User: I want to learn what makes an antibody Fv a stronger predicted binder of the DUF3601 domain-containing protein from Dysgonomonas. Which sequences do we start from?

Model: These two, with residues numbered sequentially along each chain shown.
Target: MKYNSVTYNFDKKNGRYRFYYESEYFENGHHIQSGNLFDVYMVNSHYVVMKYISQPVYCCDTFDQLLEYIEKLTKCKAEQK
Starting binder, heavy-chain then light-chain: VH: QVQLVQSGAEVKKPGSSVKVSCKASGGSLSRYVISWVRQAPGQGLEWMGWIIPLPGFPNYAQKFQGRVIITADESSNTAYMELNSLKSEDTAVYYCAKNNFPLGSPGTPDNTIYFAIWGQGTMVTVSS VL: DIVLTQTPLSLPVSLGDQASISCRSSQSLVDFDGNTYLHWYLQKPGQSPKLLIYKASNRASGVPDRFSGSGSGTDFTLKISRVEAEDLGVYFCSQTFIFPSITFGAGTKLELK

Backbone model:
Amino acid sequence: MKYNSVTYNFDKKNGRYRFYYESEYFENGHHIQSGNLFDVYMVNSHYVVMKYISQPVYCCDTFDQLLEYIEKLTKCKAEQK
Amino acid sequence: QVQLVQSGAEVKKPGSSVKVSCKASGGSLSRYVISWVRQAPGQGLEWMGWIIPLPGFPNYAQKFQGRVIITADESSNTAYMELNSLKSEDTAVYYCAKNNFPLGSPGTPDNTIYFAIWGQGTMVTVSS
Amino acid sequence: DIVLTQTPLSLPVSLGDQASISCRSSQSLVDFDGNTYLHWYLQKPGQSPKLLIYKASNRASGVPDRFSGSGSGTDFTLKISRVEAEDLGVYFCSQTFIFPSITFGAGTKLELK
């Protein structure tokens, strides 16, 4: 599986950042998929990265550290929509 | 090498509350996921919730939402589970457990929650 | 909630036997990144549970290689190649795929005939 892009926005209604991916893979043909990558909550001056509904996978102190984590994981520079 | 030591057994009346402690030795709890799981006599295991002690971010099982409060104190390296409005069916052994790797640890790919290390358990008996 | 069904509920053995324990999930436990969120624990009488296998097939530190886990999607198996006395107890599978409902199987009691 290979990530093609990562984008994000701030979900004002729920007070969280939402990160979205597009990826491709080759298994019985070429496939493109996209979806929610992470939801990121700001808690007491920290960022908690959540996968699915409530699975924590990362915690960091700055937004720059968050973007670096996502770039390291996906090899994509996340872009704000 | 990390050990989780829990507070002692408690006998409680229906309608009261209990607060169980889980202290770590041999390592910090700060960025780990610390879970609480209970086991009624002769029964299986039931997950109650977890906390990340730093930054103090809890999550609760739906069944216990509104009755359970999970907290942590970084200075004492201790997590707590408080269960309110106790009923006889809350009689159980209460365990704390932690995952294998801290969140935010560089170079570790495995952030999956699973219960790598368990405390010794705390028996809570609810009787009138 | 994701239901985990373990079979058998009781497994009588002689020492030296091969043992096989099944865990079936009501839905797939593999996410989009290929990780499998099924784990196995052993609880000996009077003790806390201990991790044996994580992510379907990875042995925890200190677990003998006579223990092996396999399976994917919804069907998982724990095998013990040669049962020893220290292996007796209750085996639980657990899934950590979807919150807030981490769930456990009902357990399989491995006991002497």

User: Where does the binder sit, and how are variants judged?

Model: It covers a mostly stranded face of the target, centred on Val43 to Asp61, with Tyr3, Tyr21 and the helix residues Tyr69 and Leu73 nearby. Heavy-chain Arg31 pairs with target Asp61, light-chain Asp31 and Asp33 pair with target Lys51, and heavy-chain CDR-H2 and CDR-H3 pack around target Val48, Pro56 and Val57. Everything here is computed, not measured: a model predicts each variant's structure, and its confidence in the interface stands in for binding.

User: Had the designers chosen W50Q + G107R (heavy-chain) + F99M (light-chain), would the binder be predicted to hold onto the target more firmly?

Model: Trp50 in CDR-H2 packs on target Met50 and Pro56, Gly107 in CDR-H3 has no steady contact, and Phe99 in CDR-L3 packs on target Ser54. The prediction is no, about as firmly as before, so the starting design stays. Gln50 hydrogen-bonds to the backbone of target Ser54, Met99 packs on target Ile53, and Arg107 finds nothing steady. Heavy-chain Arg31 loses its hydrogen bond to the Cys59 backbone. Perhaps the new polar contact offsets the lost aromatic packing.

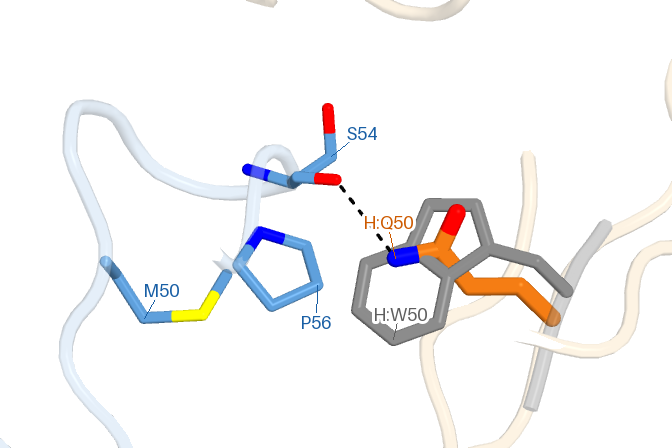
Heavy-chain W50Q near target Met50, Ser54 and Pro56, with the old side chain gray, the new one orange and the target blue. Only one of the repeated predictions is pictured each time, with dashes for its possible hydrogen bonds; the text follows the consensus of the predictions, so the two can differ.

User: Consider S105T + A116G (heavy-chain) + I98K (light-chain). Does it raise, lower, or preserve predicted binding to the target?

Model: None of the three old residues, two in CDR-H3 and one in CDR-L3, has a steady target contact. The variant is predicted to raise binding, and all three edits carry forward. Lys98 now packs on target Tyr52, while Thr105 only grazes Tyr58 and Gly116 stays clear of the target. Heavy-chain Asn111 loses a hydrogen bond to the Val57 backbone. A likely contributor is Lys98, whose long, positively charged side chain can suit an aromatic ring, but the edits came together.

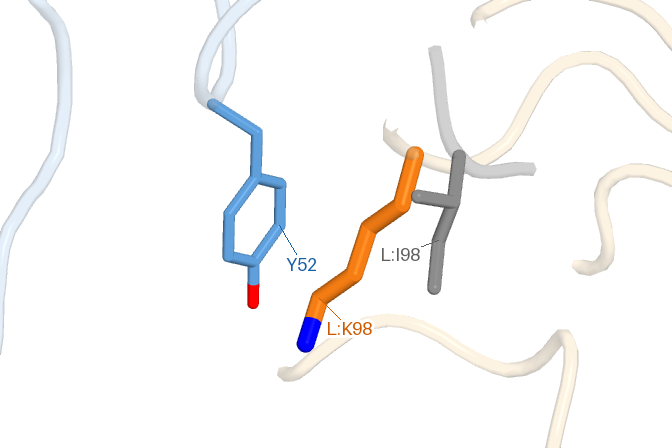
Light-chain I98K beside target Tyr52.

User: So if I introduce L54G (heavy-chain) + F32Y (light-chain), does predicted binding go down?

Model: Leu54 in CDR-H2 packs on target His46, and Phe32 in CDR-L1 packs on target Tyr21 and Lys51. Yes, the model expects a drop, so the best design so far is unchanged. Gly54 has only a marginal touch on His46, and Tyr32 keeps Tyr21 but not Lys51. Heavy-chain Pro55 does gain packing on Cys59. Glycine's lack of a side chain probably costs something at 54, though Tyr32 may share the blame.

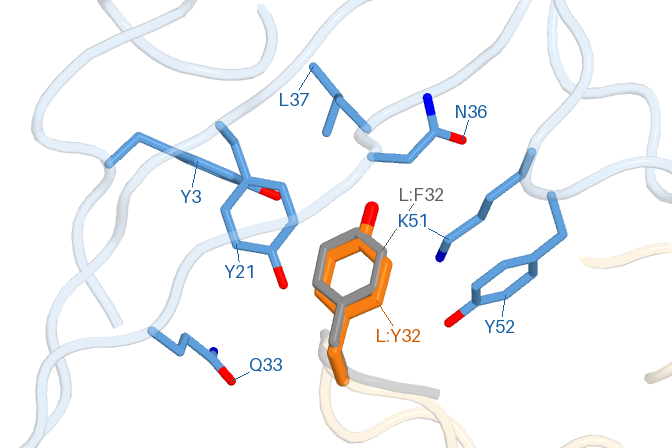
Light-chain F32Y near target Tyr21, Lys51 and Tyr52.

User: Does the L103R (heavy-chain) + S101R (light-chain) variant weaken or strengthen the predicted association of the binder with the target?

Model: Leu103 in CDR-H3 packs on target Pro56, Val57 and Tyr58 and shares a backbone-to-backbone hydrogen bond with Cys59. Ser101 in CDR-L3 packs on target Ser54. The variant is predicted to weaken binding severely, and neither edit is kept. The model no longer places the binder with confidence, so there are no new contacts to read. A plausible reason is that a large, charged arginine fits poorly where leucine met a largely nonpolar patch.

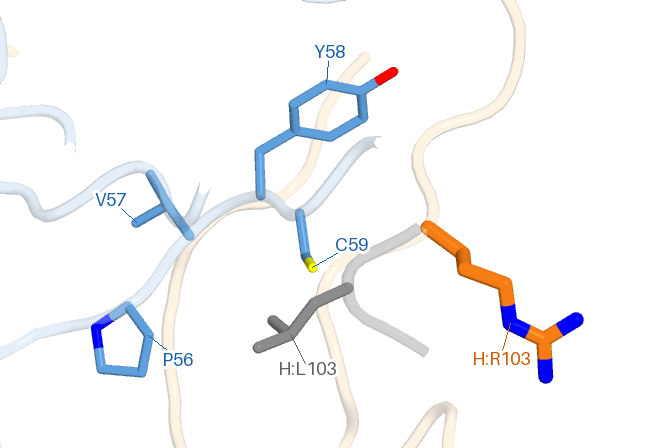
Heavy-chain L103R, laid onto the earlier design's pose, near target Pro56, Val57, Tyr58 and Cys59.

User: Is the L54V (heavy-chain) + F32D + T96D (light-chain) variant predicted to bind the target less well than the best design so far?

Model: Leu54 packs on target His46, Phe32 on target Tyr21 and Lys51, and the backbone of Thr96 in CDR-L3 hydrogen-bonds to target Gln55. Yes, far less well by the prediction, and the variant is dropped. Its pose is too uncertain to give contacts. Asp32 would swap an aromatic ring for a small charged group beside Tyr21, a likely cost, but the three effects can't be separated.

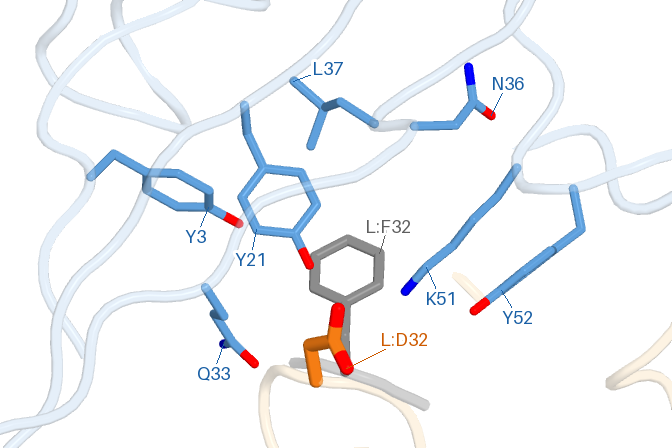
Light-chain F32D, laid onto the earlier design's pose, near target Tyr3, Tyr21 and Lys51.

User: Compare the P102E (heavy-chain) + T96V + F99Y (light-chain) variant with the best design so far: which is predicted to hold the target more tightly?

Model: Pro102 in CDR-H3 has no steady contact, Thr96 offers its backbone hydrogen bond to target Gln55, and Phe99 only grazes Ile53 and Ser54. The variant is predicted to be the tighter of the two, so all three edits carry forward. Val96 packs on Gln55, Tyr99 still only grazes its neighbours, and Glu102 touches nothing steadily. Elsewhere, heavy-chain Val33 gains packing on Pro56, and light-chain Phe97 trades packing on Tyr52 for a backbone hydrogen bond to Ser54. Valine's nonpolar side chain may help at 96, though nothing isolates it.

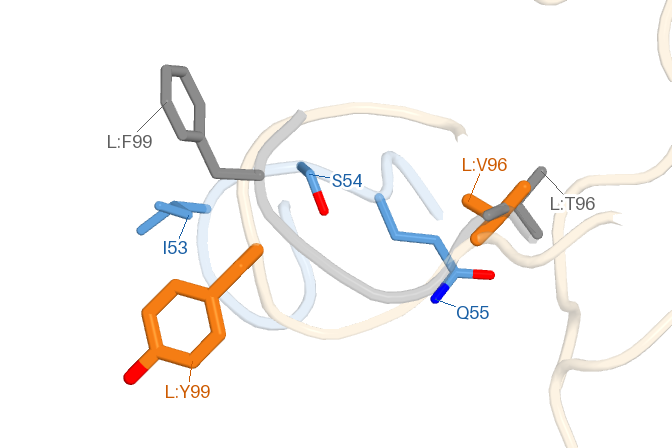
Light-chain T96V and F99Y near target Ile53, Ser54 and Gln55.

User: Had the designers chosen L54N + F101I (heavy-chain) + F32L (light-chain), would the predicted hold be firmer?

Model: Leu54 packs on target His46, Phe101 in CDR-H3 on target Val57, and Phe32 now on target Met1, Tyr3 and Tyr21. No, the prediction is a less firm hold, and the edits are left out. Leu32 loses Tyr3, Ile101 has no steady contact, and Asn54 just brushes His46 and Cys59. Heavy-chain Arg31 gains contacts with His46 and Cys59, but Val33 loses Pro56 and light-chain Phe97 loses its bond to Ser54. Losing two aromatic rings is a reasonable suspect.

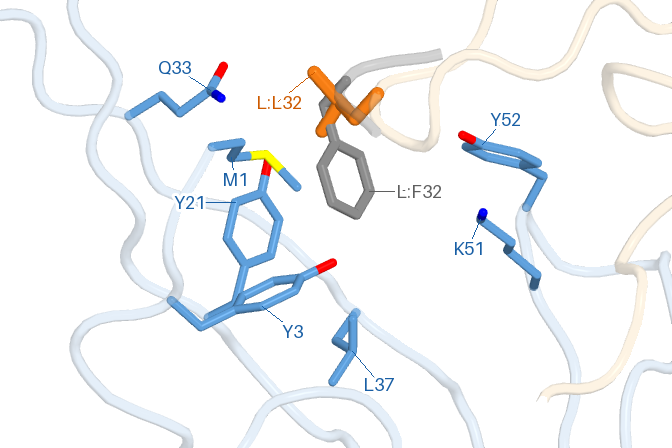
Light-chain F32L near target Met1, Tyr3 and Tyr21.

User: Consider I52A + T108V (heavy-chain). Does it raise, lower, or preserve predicted binding?

Model: Ile52 in CDR-H2 packs on target Pro56, while Thr108 in CDR-H3 has no steady contact. The variant is predicted to lower binding by a large margin, so the best design so far stands. No trustworthy pose emerges. Alanine is probably too small to replace isoleucine's packing, though T108V came along with it.

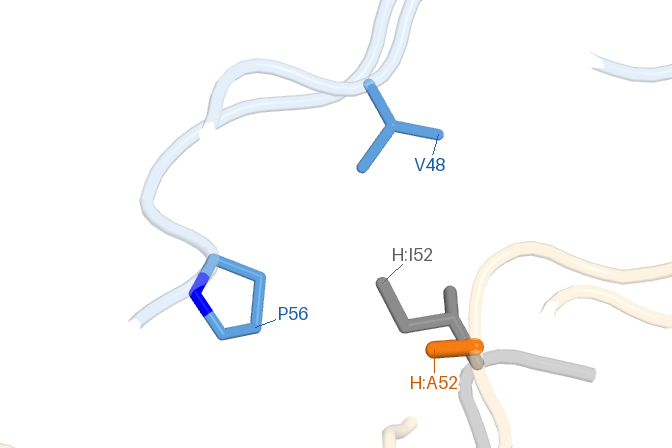
Heavy-chain I52A, laid onto the earlier design's pose, near target Val48 and Pro56.

User: So if I introduce R31L + F57L (heavy-chain), does predicted binding go down?

Model: Arg31 in CDR-H1 forms a salt bridge with target Asp61, and Phe57 in CDR-H2 packs on target Tyr41, Val43, Val48 and Met50. Yes, a steep drop is predicted, and neither edit is adopted. The interface can't be modelled confidently. Leucine cannot pair with Asp61's charge, and at 57 it lacks the aromatic ring; either loss could matter.

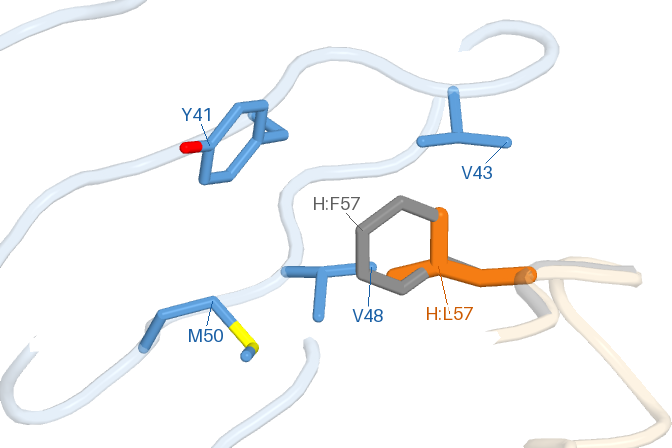
Heavy-chain F57L, laid onto the earlier design's pose, near target Tyr41, Val43, Val48 and Met50.

User: Does the G104S (heavy-chain) + V96A (light-chain) variant weaken or strengthen the predicted association?

Model: Gly104 in CDR-H3 lightly touches target Tyr58 and Cys59, and Val96 packs on target Gln55. The prediction is neither, so the best design so far keeps both residues. Ser104 makes the same light touches. Ala96 gives up the packing but has a backbone hydrogen bond to Gln55, which may be why the smaller side chain is tolerated. Heavy-chain Arg31 gains contacts with His46 and Cys59, light-chain Phe97 packs on Tyr52, and light-chain Asp31 loses a hydrogen bond to Tyr52.

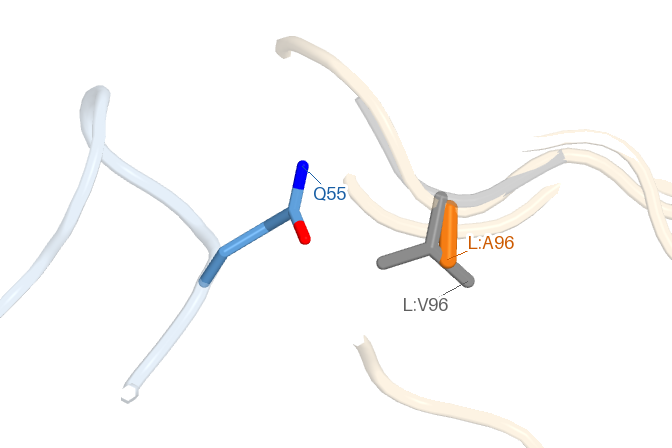
Light-chain V96A beside target Gln55.

User: Is the L103M (heavy-chain) + F32R (light-chain) variant predicted to bind less well than the best design so far?

Model: Leu103 packs on target Pro56, Val57 and Tyr58 and bonds backbone-to-backbone with Cys59. Phe32 packs on target Met1, Tyr3 and Tyr21. Yes, less well, the model predicts, and both edits are discarded. Met103 keeps the backbone bond and most of the packing, exchanging Tyr58 for Cys59. Arg32 gains a hydrogen bond to Tyr52 but loses Met1 and Tyr3, so the lost aromatic packing is the likelier cost.

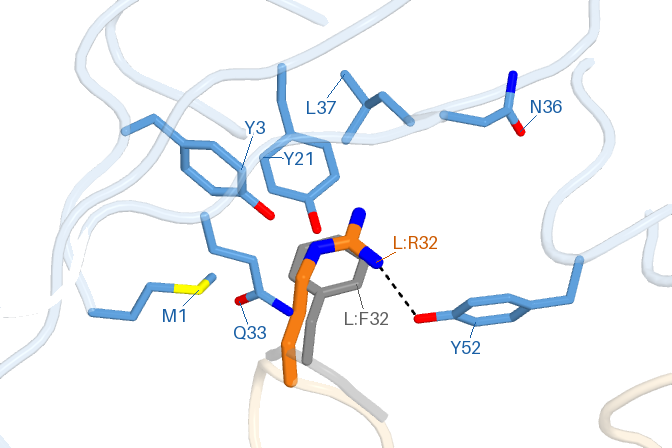
Light-chain F32R near target Met1, Tyr3, Tyr21 and Tyr52.

User: Compare the F57Y + L103F (heavy-chain) + D31P (light-chain) variant with the best design so far: which is predicted to be the tighter binder?

Model: Phe57 packs on target Tyr41, Val43, Val48 and Met50, and Leu103 has the contacts just described. Asp31 in CDR-L1 forms a salt bridge with target Lys51 and also bonds to and packs on Tyr52. The best design so far is, by a wide predicted margin, and it stays. Tyr57 loses only Tyr41, and Phe103 keeps its packing but not the backbone bond to Cys59. Pro31 merely grazes Tyr52. Proline cannot replace aspartate's charge opposite Lys51, which probably hurts, but the shares are unknown.

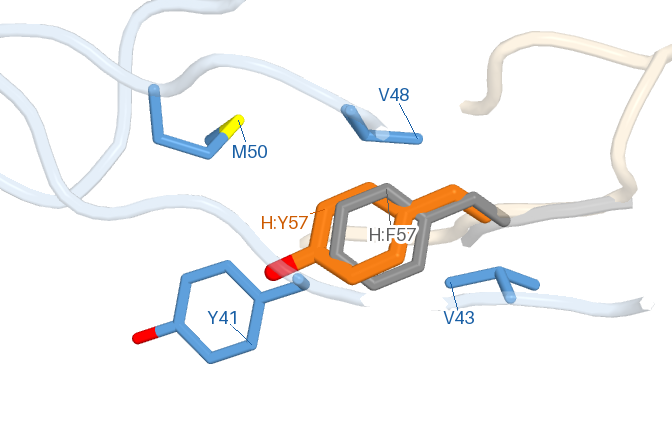
Heavy-chain F57Y near target Tyr41, Val43, Val48 and Met50.

User: Had the designers chosen P55M (heavy-chain) + N35E + K98M (light-chain), would the predicted hold be firmer?

Model: Pro55 in CDR-H2 packs on target Val43, His46 and Val48, with a backbone hydrogen bond to Asn44. Asn35 in CDR-L1 lightly touches Lys51, and Lys98 packs on Tyr52. No, a much less firm hold is predicted, and nothing is carried forward. With no reliable pose, the contacts cannot explain the result. Swapping compact proline for long, flexible methionine is one possible cause among three.

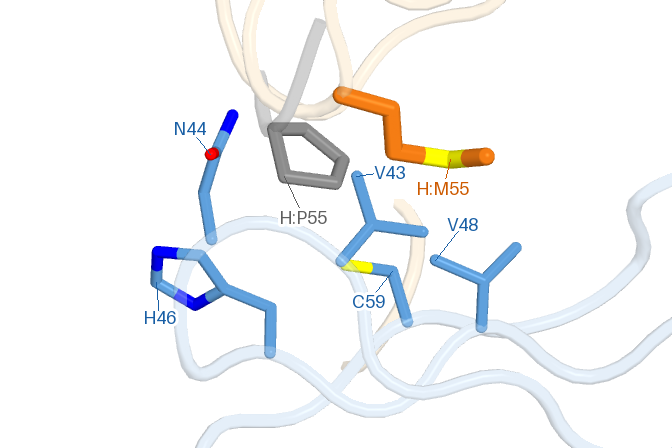
Heavy-chain P55M near target Val43, Asn44, His46 and Val48.

User: Consider I52N + P109I (heavy-chain) + D31R (light-chain). Does it raise, lower, or preserve predicted binding?

Model: Ile52 packs on target Pro56, Pro109 in CDR-H3 grazes Tyr69 and Leu73, and Asp31 pairs with Lys51 and contacts Tyr52. The variant is predicted to lower binding greatly, and it is rejected. The model finds no dependable pose. Arg31 would set positive charge against positive Lys51, and Asn52 would put a polar group against Pro56; both look unfavorable.

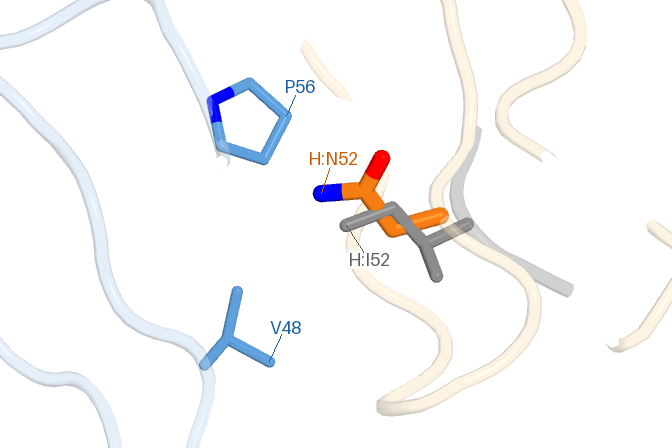
Heavy-chain I52N, laid onto the earlier design's pose, near target Val48 and Pro56.

User: So if I introduce G104P (heavy-chain) + Y99M (light-chain), does predicted binding go down?

Model: Gly104 lightly touches target Tyr58 and Cys59, and Tyr99 lightly touches Ile53 and Ser54. Yes, a large drop is expected, so both old residues remain. No contacts can be read from the uncertain pose. Serine was tolerated at 104, so proline's rigidity, rather than the mere addition of a side chain, may be the problem. Methionine at 99 was also tolerated, in the starting design.

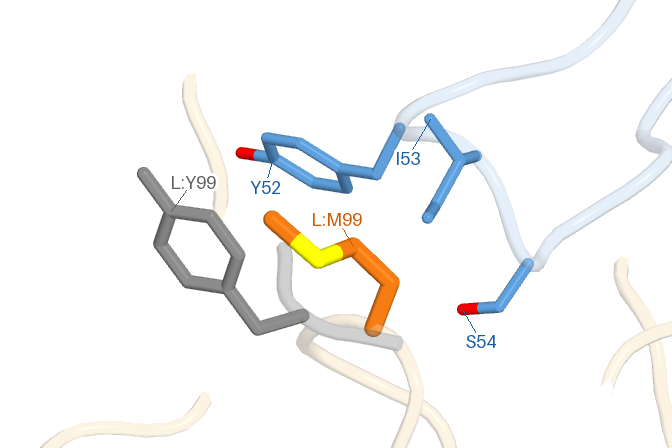
Light-chain Y99M near target Tyr52, Ile53 and Ser54.

User: Does the L54V + D110L (heavy-chain) variant weaken or strengthen the predicted association?

Model: Leu54 packs on target His46, and Asp110 in CDR-H3 has no steady contact. The variant is predicted to strengthen it, and both edits carry forward. Leu110 packs on target Phe38, Lys51, Val57 and Leu73, while Val54 now only skims His46 and Cys59. Heavy-chain Pro106 gains Tyr69, and Phe57 loses Tyr41 and Met50. Replacing an unused charge with a nonpolar side chain that meets a largely nonpolar patch is the likely benefit, though L54V came with it.

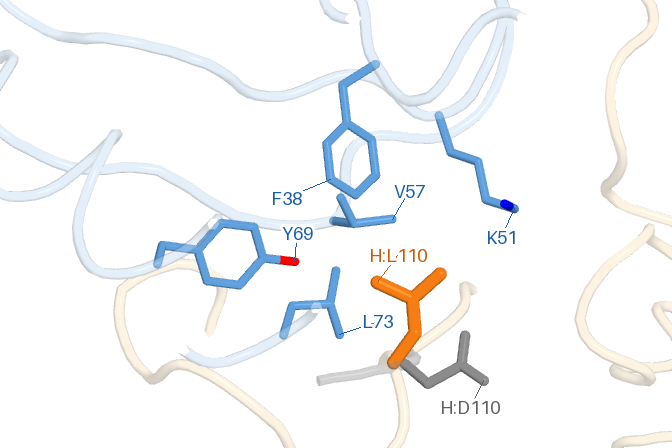
Heavy-chain D110L near target Phe38, Lys51, Val57 and Leu73.

User: Is the L103F (heavy-chain) + V96L (light-chain) variant predicted to bind less well than the best design so far?

Model: Leu103 still packs on target Pro56, Val57 and Tyr58 with its backbone bond to Cys59, and Val96 both packs on and backbone-bonds to Gln55. Yes, far less well by the prediction, and neither edit is kept. The pose is unreliable, so the contacts don't show why. Both new side chains are larger, and crowding is a possible reason.

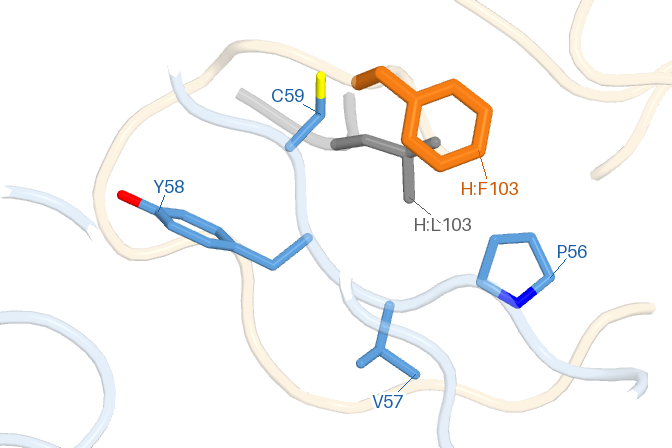
Heavy-chain L103F near target Pro56, Val57, Tyr58 and Cys59.

User: Which design finishes best?

Model: The one carrying S105T, A116G, P102E, L54V and D110L in the heavy-chain, and I98K, T96V and F99Y in the light-chain. Its predicted binding is far stronger than the start's, though the model is only moderately confident in its interface.
Final binder: VH: QVQLVQSGAEVKKPGSSVKVSCKASGGSLSRYVISWVRQAPGQGLEWMGWIIPVPGFPNYAQKFQGRVIITADESSNTAYMELNSLKSEDTAVYYCAKNNFELGTPGTPLNTIYFGIWGQGTMVTVSS VL: DIVLTQTPLSLPVSLGDQASISCRSSQSLVDFDGNTYLHWYLQKPGQSPKLLIYKASNRASGVPDRFSGSGSGTDFTLKISRVEAEDLGVYFCSQVFKYPSITFGAGTKLELK

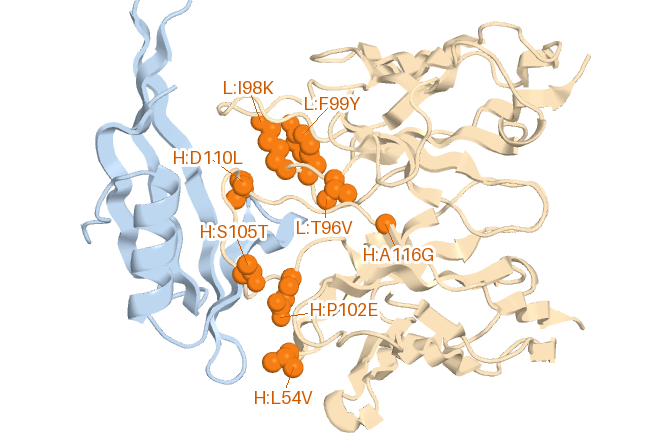
The whole final complex, target pale blue and binder pale orange, with side chains that differ from the start as orange spheres.

User: So what does this target want from a binder?

Model: Every variant combined edits, so these are leanings in the predictions, not proofs. On the heavy-chain, they favor nonpolar side chains facing the target's Val43, Val48, Pro56 and Val57: Ile52, Pro55, Phe57 and Leu103. Every replacement tried there came in a variant that ranked lower. Leu110 adds a promising nonpolar contact. Arg31 looks worth keeping opposite Asp61. Position 54 is less clear, since valine appears in both a losing and a winning variant, and Trp50 looks replaceable by glutamine.

On the light-chain, the predictions favor an aromatic Phe32 near Tyr3 and Tyr21; tyrosine, leucine, arginine and aspartate all appeared in weaker variants. They also favor keeping Asp31's negative charge facing Lys51, and Lys98 against Tyr52. At 96, a small side chain such as valine or alanine beside Gln55 looks safe, while leucine came in a losing variant.

The predictions advise against charge in the nonpolar patch, positive charge facing Lys51 and, more tentatively, proline at heavy-chain 104. Testing the edits one at a time would show which of them matter.